User: The target is exodeoxyribonuclease III from Betaproteobacteria.

Target sequence: MKIATWNVNSIKVRLEHLIKWMDLARIDAVVLQETKTVDELFPLAELQAAGFDAVFLGQKTYNGVALVTRKNTIRSVSDVVYNIPGYPDEQKRMIAADIKHVSGTKLRFAGVYVPNGTELGSNRYLYKLDWMSALTTWVREQLQSKTPLVLAGDFNVAPTDADVWDPEAWKGNLLVSPPEREAFERLIKAGLVDTWSLGLHAPETYSWWDYRQAGFEKNHGLRIDHVLASFDIAERIGEVTIDTVPRAWEKPSDHAPVVVVID

Starting nanobody, numbered sequentially along the chain: QVQLQESGGGLVQPGGSLRLSCAASGSTSIIIRNGWYRQAPGKQRELVAAIPIKDRTRYADSVKGRFTISRDNAKNTVYLQMNSLKPEDTAVYYCTAHAFGEVHPYWGQGTQVTVSS

Predicted structure:
């Protein structure tokens, strides 16, 4: 079973990339961020014609999340959750569902688009921290279930200095500030494994590069897209990768997908 | 809190063998991954071998077929068997342990391996 997360930076713009990539990489299920479309305009028919199904939660211009599944390998999608329960929010930032693979594997797959925060100390930064706190409360509740949890997405946090191309220059900045890293650490301490820690990785491996100043070509990146897993599913993780193939395509997303193989 | 202590380093001739040990103490935390890194003079620290929860061992291409990582859970010890050693394997070798619920791994102090005629 192959699952992934990908900030597509508009599903309408990246629809062809998504379909091509899911077939090339043999992806069974992916959570998407920055779909940037209202639900009425989500390209469900095109995805279904390509052999996929989807649940989605979107809005005009900004944000939006989706779960896209391969119909012939994901047997069911049920118990769909839209945004964080108990945390009213107009911004569309979380979707979760129970998925069952043809192998018999069942898990709760949650996709998140954590607020960027914009500027240290701003109202949007405080919203980010509050949102992450609400997410952590929800995660603690989910971890009481017998169903394994996978929480994946664009977290807008580089957890360690190894996840930053120039950690000295970035010190104390947005995405790496102590309050943001502490919020991520509390999420891990609640009972999740950062699946990246389970693999062998070359140094300087990242998931996001600014479009400007040749960031991708220079590898001036951050690792801000993560797949976190409950302990019971972490024991079954065979491989964790960041697939940079679609980042090198024409008119790419600024993010690369993160892929996890579950045995 | 986990404490890691490496042993078994030393001087060896090319083609020789060494067995490194990494003893863990001071924690009841579940360890989700053990690893060995090495750092040669003037080079970046590189991952050599890893053994995660299910003993799915992984190796850097430069050591595959020559090095073997193993774990003895009864002794809380991780091993690196190094065979057919080359001068290029000369480095300080560090063991690591990644605990469940933690973002940062624990590191040992390192043990020197020198492969020289």
């Amino acid at each position: 079973m192959k699952i992934a997360t990908w900030n597509v930076n508009s599903i309408k713009v990246r629809l062809e990339h998504l379909i091509k990539w899911m077939d090339l990489a043999r992806i069974d299920a992916v959570v998407l961020q920055e779909t940037k479309t209202v639900d009425e305009l989500f390209p469900l028919a095109e995805l279904q014609a390509a052999g996929f199904d989807a649940v989605f939660l979107g809005q005009k211009t900004y944000n939006g999340v989706a779960l896209v599944t391969r119909k012939n390998t994901i047997r069911s999608v049920s118990d769909v959750v839209y945004n964080i329960p108990g945390y009213p929010d107009e911004q569309k930032r979380m979707i979760a569902a129970d998925i069952k693979h043809v192998s018999g594997t069942k898990l709760r797959f949650a996709g998140v688009y954590v607020p960027n925060g914009t500027e240290l100390g701003s109202n949007r930064y405080l919203y980010k921290l509050d949102w992450m706190s609400a997410l952590t409360t929800w995660v603690r509740e989910q971890l009481q279930s017998k169903t394994p949890l996978v929480l994946a997405g664009d977290f807008n946090v580089a957890p360690t200095d190894a996840d930053v191309w120039d950690p000295e220059a970035w010190k104390g900045n947005l995405l790496v500030s102590p309050p943001e890293r502490e919020a991520f650490e509390r999420l891990i301490k609640a009972g999740l494994v950062d699946t990246w820690s389970l693999g062998l990785h070359a140094p300087e491996t990242y998931s996001w590069w600014d479009y400007r100043q040749a960031g991708f070509e220079k590898n001036h990146g951050l690792r801000i897209d993560h797949v976190l897993a409950s302990f019971d599913i972490a024991e079954r993780i065979g491989e964790v990768t960041i697939d940079t193939v679609p980042r090198a395509w024409e008119k790419p997303s600024d993010h690369a997908p993160v892929v996890v193989v579950i045995d | 809190q986990v404490q890691l202590q490496e042993s078994g380093g030393g001087l060896v001739q090319p083609g020789g063998s060494l067995r490194l040990s990494c003893a863990a103490s001071g924690s009841t935390s579940i360890i989700i991954r053990n690893g060995w890194y090495r750092q040669a003079p003037g080079k970046q620290r590189e991952l050599v071998a890893a053994i995660p929860i299910k003993d799915r061992t992984r190796y850097a291409d430069s050591v595959k077929g020559r090095f073997t990582i193993s774990r003895d859970n009864a002794k809380n010890t991780v091993y690196l068997q190094m065979n057919s050693l080359k001068p290029e394997d000369t480095a300080v070798y560090y063991c690591t342990a990644h605990a469940f619920g933690e973002v940062h791994p624990y590191w040992g102090q390192g043990t020197q391996v020198t492969v020289s005629s």

Model: All structures and binding outcomes here are computed predictions, with no experiments behind them.

User: Does Lys54 to Arg, in the binder's CDR2, improve recognition of the target?

Model: No, predicted recognition is about the same, so Lys54 stays. Lysine lies against the target's Glu235. Arginine keeps that contact, hydrogen-bonds to the Glu235 backbone, touches Arg236 and forms a salt bridge with Asp263. These additions bring no clear benefit, suggesting that either long, positive side chain serves.

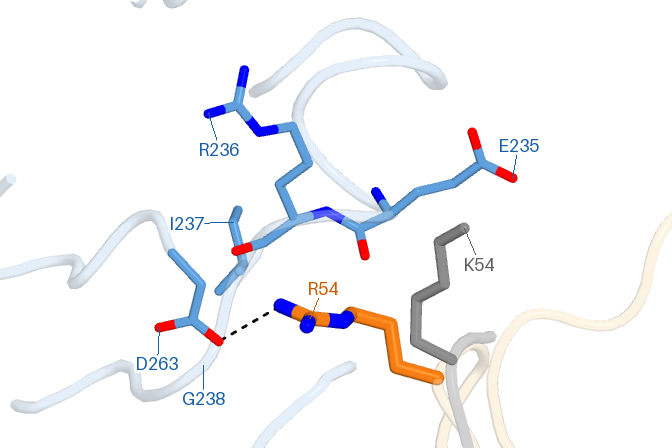
Lys54 to Arg near target Glu235, Arg236 and Asp263, with the old side chain gray, the new one orange and target residues blue. Here and below, any dashes link polar atoms that lie close in one sampled model; a bond that most other predictions lack is treated as absent in the text.

User: I only have budget for designs that improve binding. Does Ile53 to Lys qualify?

Model: It doesn't; predicted binding drops sharply. Ile53, in CDR2, rests on the target's Phe231 and Glu235. With lysine, no reliable bound arrangement emerges. Despite the nearby glutamate, a charge is probably a poor replacement for hydrocarbon against the phenylalanine ring.

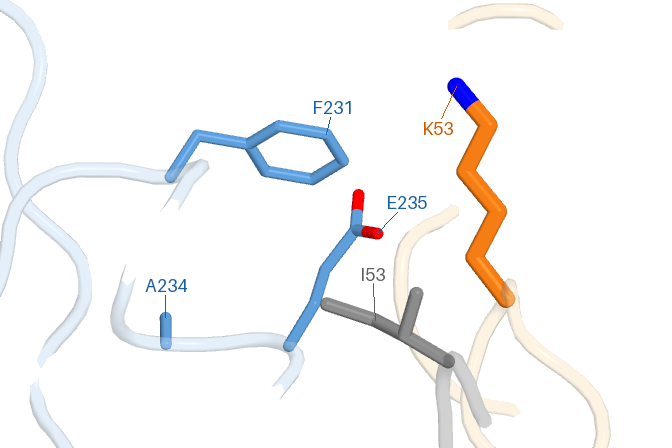
Ile53 to Lys beside target Phe231, Ala234 and Glu235.

User: True or false: Arg33 to Glu, in CDR1, would cost the binder some binding.

Model: True, the predicted loss is large. Arg33 hydrogen-bonds to the target's backbone at Ser197 and Gly199 and leans on Leu198. The glutamate design cannot be placed with confidence. Backbone carbonyls need hydrogen-bond donors, which arginine supplies and glutamate's carboxylate does not, a likely cause.

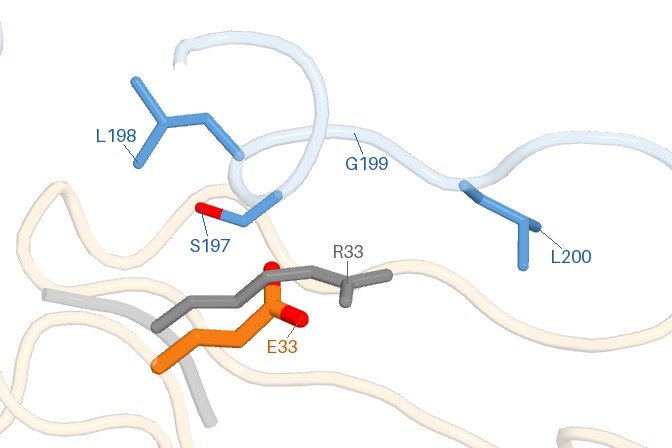
Arg33 to Glu beside target Ser197, Leu198 and Gly199.

User: If Ile32 to Val were built, would it beat the working design?

Model: Probably not; they are predicted to be about even, so Ile32 stays. This CDR1 isoleucine touches the target's Val193, Leu198 and Phe231, while the smaller valine retains only Leu198. Elsewhere, binder Phe100 picks up target Leu192 and Ser230, and binder Lys54 forms a salt bridge with target Asp263, which may compensate.

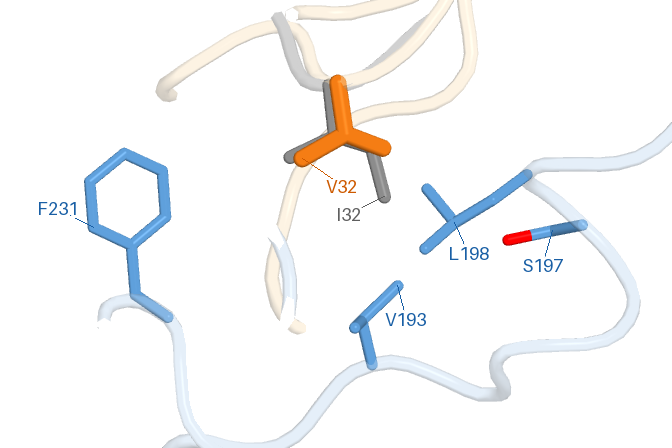
Ile32 to Val among target Val193, Leu198 and Phe231.

User: Could Arg33 to Tyr boost binding?

Model: No, it is expected to reduce binding. Tyrosine still lies against the target's Leu198 but loses the backbone hydrogen bonds to Ser197 and Gly199. Packing alone apparently cannot replace them.

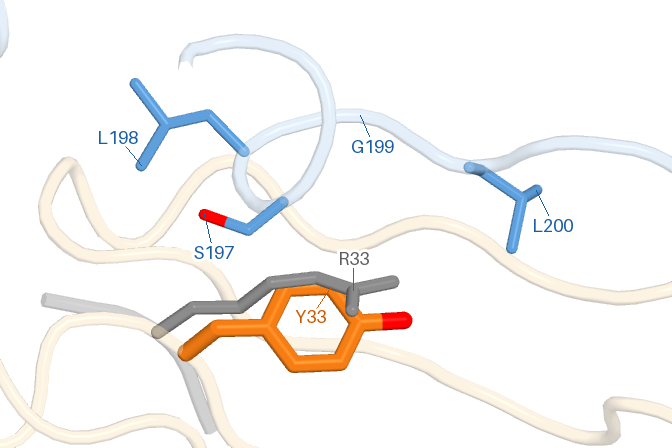
Arg33 to Tyr beside target Ser197, Leu198 and Gly199.

User: Does Gly101 to Phe, in CDR3, improve recognition?

Model: No, predicted recognition is far worse. Gly101 only grazes the target's Ile188, Lys189 and Leu192, and phenylalanine leaves no trustworthy model of the complex. The ring may not fit, or the loop may need glycine's backbone freedom.

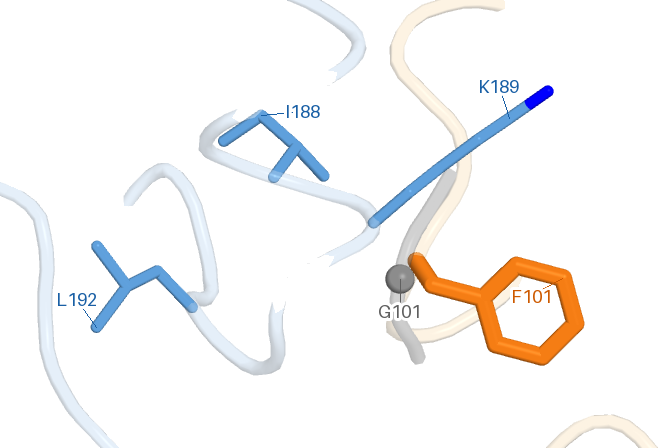
Gly101 to Phe near target Ile188, Lys189 and Leu192.

User: Does Tyr59 to Phe, in CDR2, earn a place in my budget?

Model: It doesn't; predicted binding is flat, and Tyr59 stays. Both rings merely brush the target's Leu200, so the hydroxyl seems to matter little to the interface.

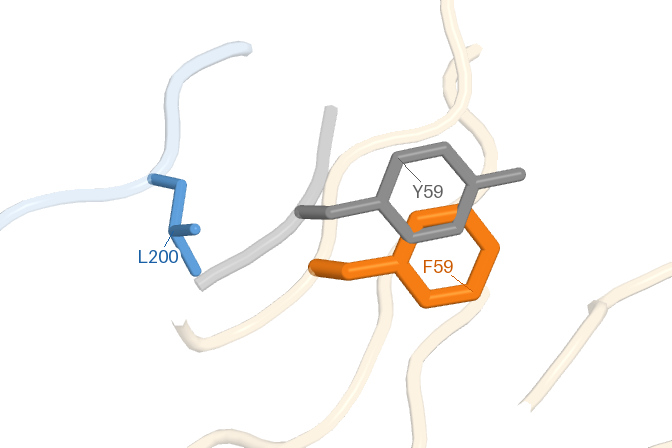
Tyr59 to Phe near target Leu200.

User: True or false: Arg58 to Trp, also in CDR2, would cost some binding.

Model: True, the model predicts a loss. Tryptophan sits against the target's Leu200, as arginine does. Binder Phe100 gains target Leu192, but binder Ile32 loses target Phe231. The broad, rigid ring may shift how the nanobody sits.

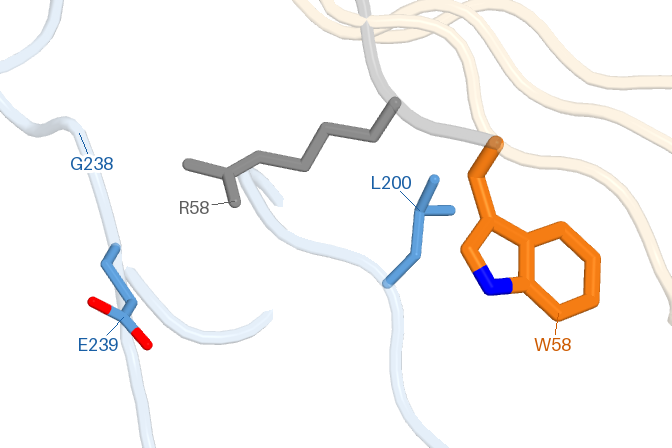
Arg58 to Trp near target Leu200, Gly238 and Glu239.

User: Would a Lys54 to His design outdo the working design?

Model: Probably not; it is predicted to fall short. Both residues touch the target's Glu235, so the contacts don't explain the difference. Histidine is shorter and mostly uncharged, which may suit this acidic neighbor less than lysine or arginine does.

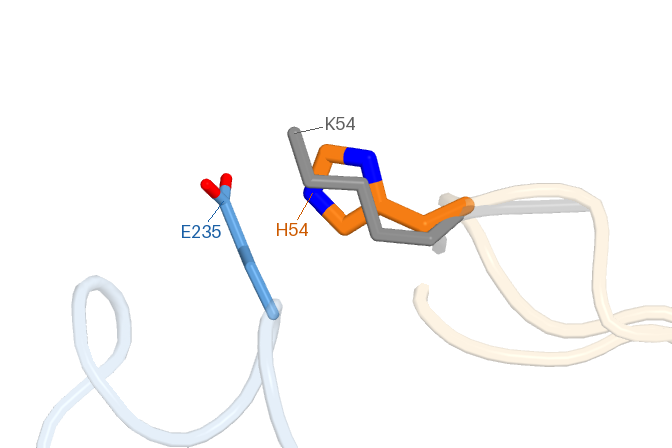
Lys54 to His beside target Glu235.

User: Could Val103 to Pro, in CDR3, strengthen binding?

Model: No, binding is expected to stay level, so Val103 remains. Valine meets the target's helix at Phe184, Glu185 and Ile188; proline trades Phe184 for Lys189. Binder His98 also loses target Ser197, and binder His104 loses target Thr160. Either compact, nonpolar residue seems acceptable against this helix.

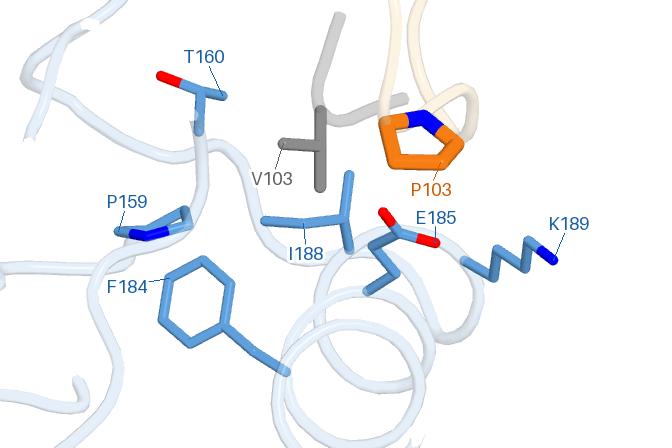
Val103 to Pro against target Phe184, Glu185, Ile188 and Lys189.

User: Does His98 to Leu, also in CDR3, improve recognition?

Model: Yes, predicted recognition improves, and this becomes the working design. Histidine presses against the target's Ser197, whereas leucine hardly reaches it, and binder Ile32 and Arg33 both lose contact with target Leu198. The contacts don't account for the gain; perhaps leucine supports the binder's own loops better.

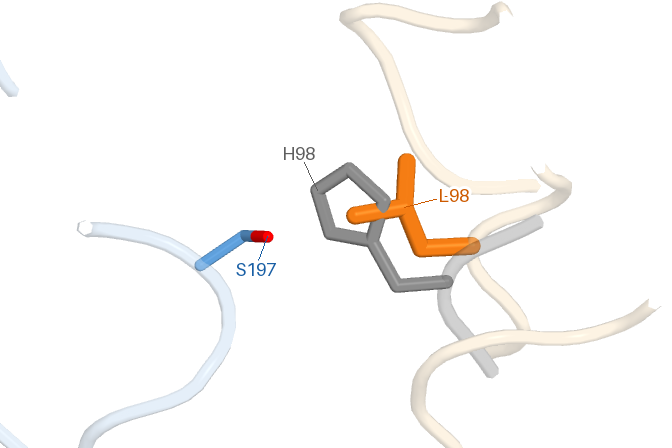
His98 to Leu near target Ser197.

User: Is Leu98 to Ala worth my budget?

Model: It isn't; predicted binding falls steeply, and Leu98 stays. Although leucine only skims the target's Ser197, alanine yields no dependable bound structure. Taken with the histidine result, this suggests the position needs some bulk, preferably nonpolar, possibly to hold CDR3 in shape.

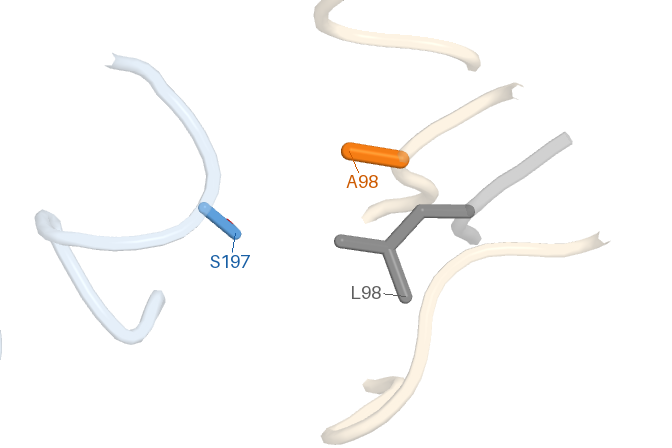
Leu98 to Ala near target Ser197.

User: True or false: Arg33 to Gln would give up some binding.

Model: True, modelled binding declines. In the working design, Arg33 lies against the target's Ser197 and hydrogen-bonds to the backbone there and at Gly199. Glutamine keeps the Ser197 bond and touches Leu198, but misses Gly199. Arginine's reach and multiple donors probably explain why it also surpasses tyrosine and glutamate.

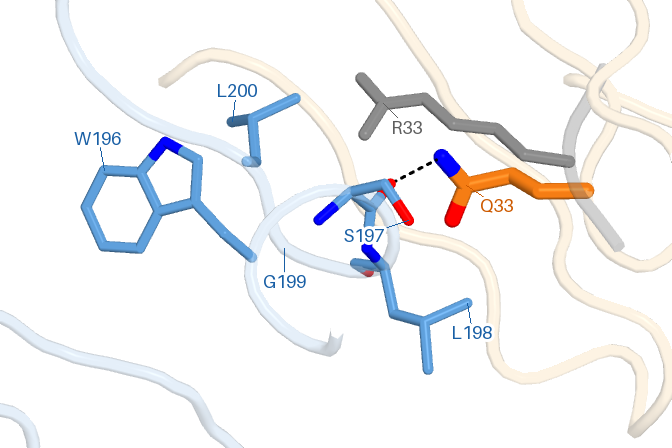
Arg33 to Gln beside target Ser197, Leu198 and Gly199.

User: Assuming Pro52 to Val were built, would it beat the working design?

Model: Most likely, yes; predicted binding rises, and Val52 joins Leu98 in the working design. Proline and valine both contact the target's Leu198 from CDR2, so no new partner explains it. Valine may fit the leucine more snugly or relieve proline's constraint on the backbone.

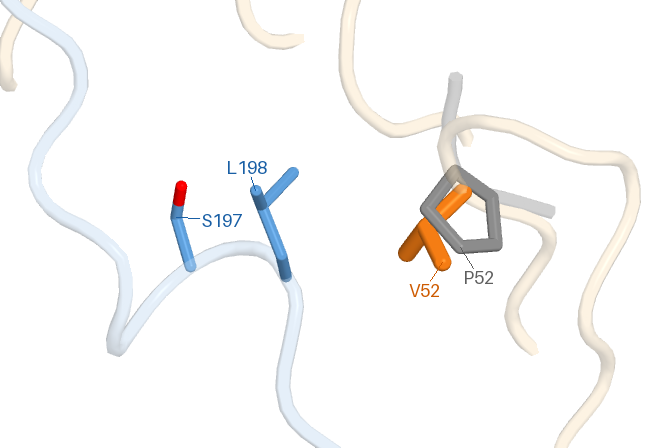
Pro52 to Val beside target Ser197 and Leu198.

User: Could Arg58 to Met boost binding?

Model: Yes, it is expected to, and Met58 is carried forward. Arg58 now touches the target's Leu200 and His201 and hydrogen-bonds to the His201 backbone. Methionine gives up His201 and lies along Leu198, Gly199 and Leu200. A flexible, nonpolar chain plausibly follows this leucine-rich stretch better than charged arginine or rigid tryptophan.

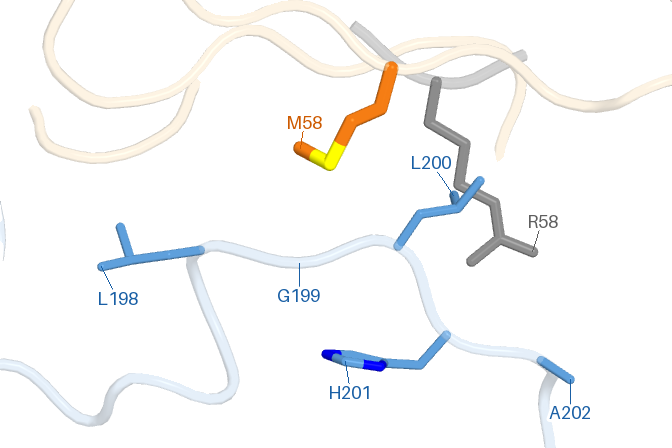
Arg58 to Met along target Leu198, Gly199, Leu200 and His201.

User: Does Gly101 to Leu improve recognition?

Model: No, predicted recognition worsens, so Gly101 stays. Leucine turns glycine's faint contact with the target's Lys189 into a firmer one. However, binder Ile32 loses target Val193, binder Val103 loses target Phe184, and binder His104 loses its hydrogen bond to target Glu185. As with phenylalanine, added bulk seems to disturb the fit.

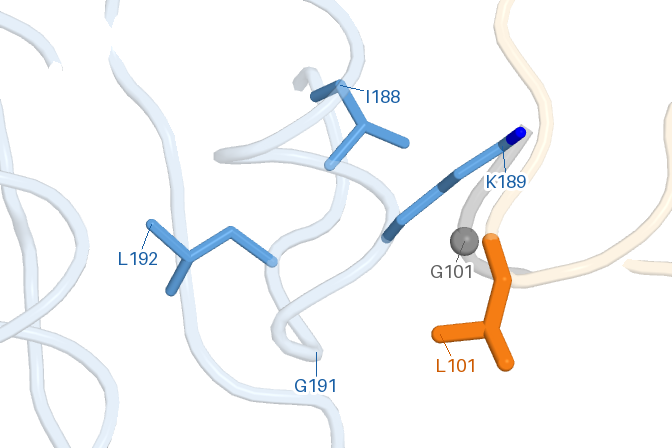
Gly101 to Leu near target Ile188, Lys189 and Leu192.

User: Which design is best overall?

Model: The one combining Pro52 to Val, Arg58 to Met and His98 to Leu. It is predicted to bind far better than the starting nanobody, with a confidently modelled interface.

Final sequence: QVQLQESGGGLVQPGGSLRLSCAASGSTSIIIRNGWYRQAPGKQRELVAAIVIKDRTMYADSVKGRFTISRDNAKNTVYLQMNSLKPEDTAVYYCTALAFGEVHPYWGQGTQVTVSS

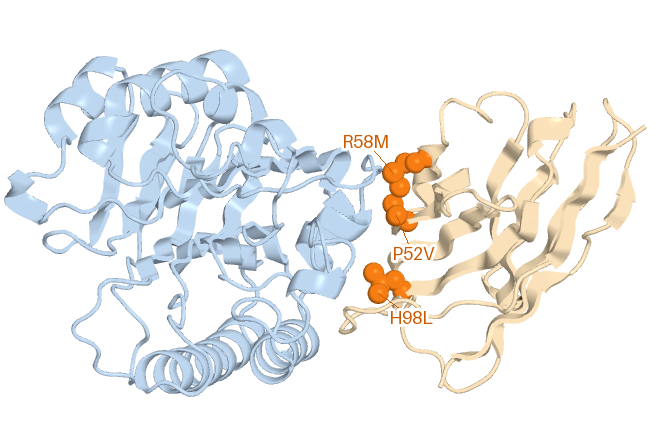
The final complex, with the target pale blue, the binder pale orange and side chains that differ from the start as orange spheres.

User: What does this target want from a binder?

Model: The predictions favor nonpolar cover over two neighboring patches. Binder Ile30, Ile32, Ile53 and Phe100 gather on the target's Phe231, with Ile32 and Phe100 also reaching Val193. Binder Val52, Ile53, Met58 and framework Leu47 cover the target's stretch from Leu198 to Leu200. Nearby, a compact residue at binder position 103 meets the target helix around Ile188.

For polar contacts, they favor binder Arg33, bonding to the target's backbone at Ser197 and Gly199, and lysine or arginine at binder position 54, beside target Glu235. Binder Arg56 hydrogen-bonds to the target's backbone at Leu198, Ile237 and Gly238, and binder His104 to target Glu185, though neither is tested by substitution, nor are Ile30, Leu47 and Phe100.

Binder positions 98 and 101 matter despite scant contact, with leucine favored at 98 and glycine at 101. The predictions argue against replacing Arg33, and against lysine at 53, histidine at 54, tryptophan at 58, alanine at 98 or bulky side chains at 101.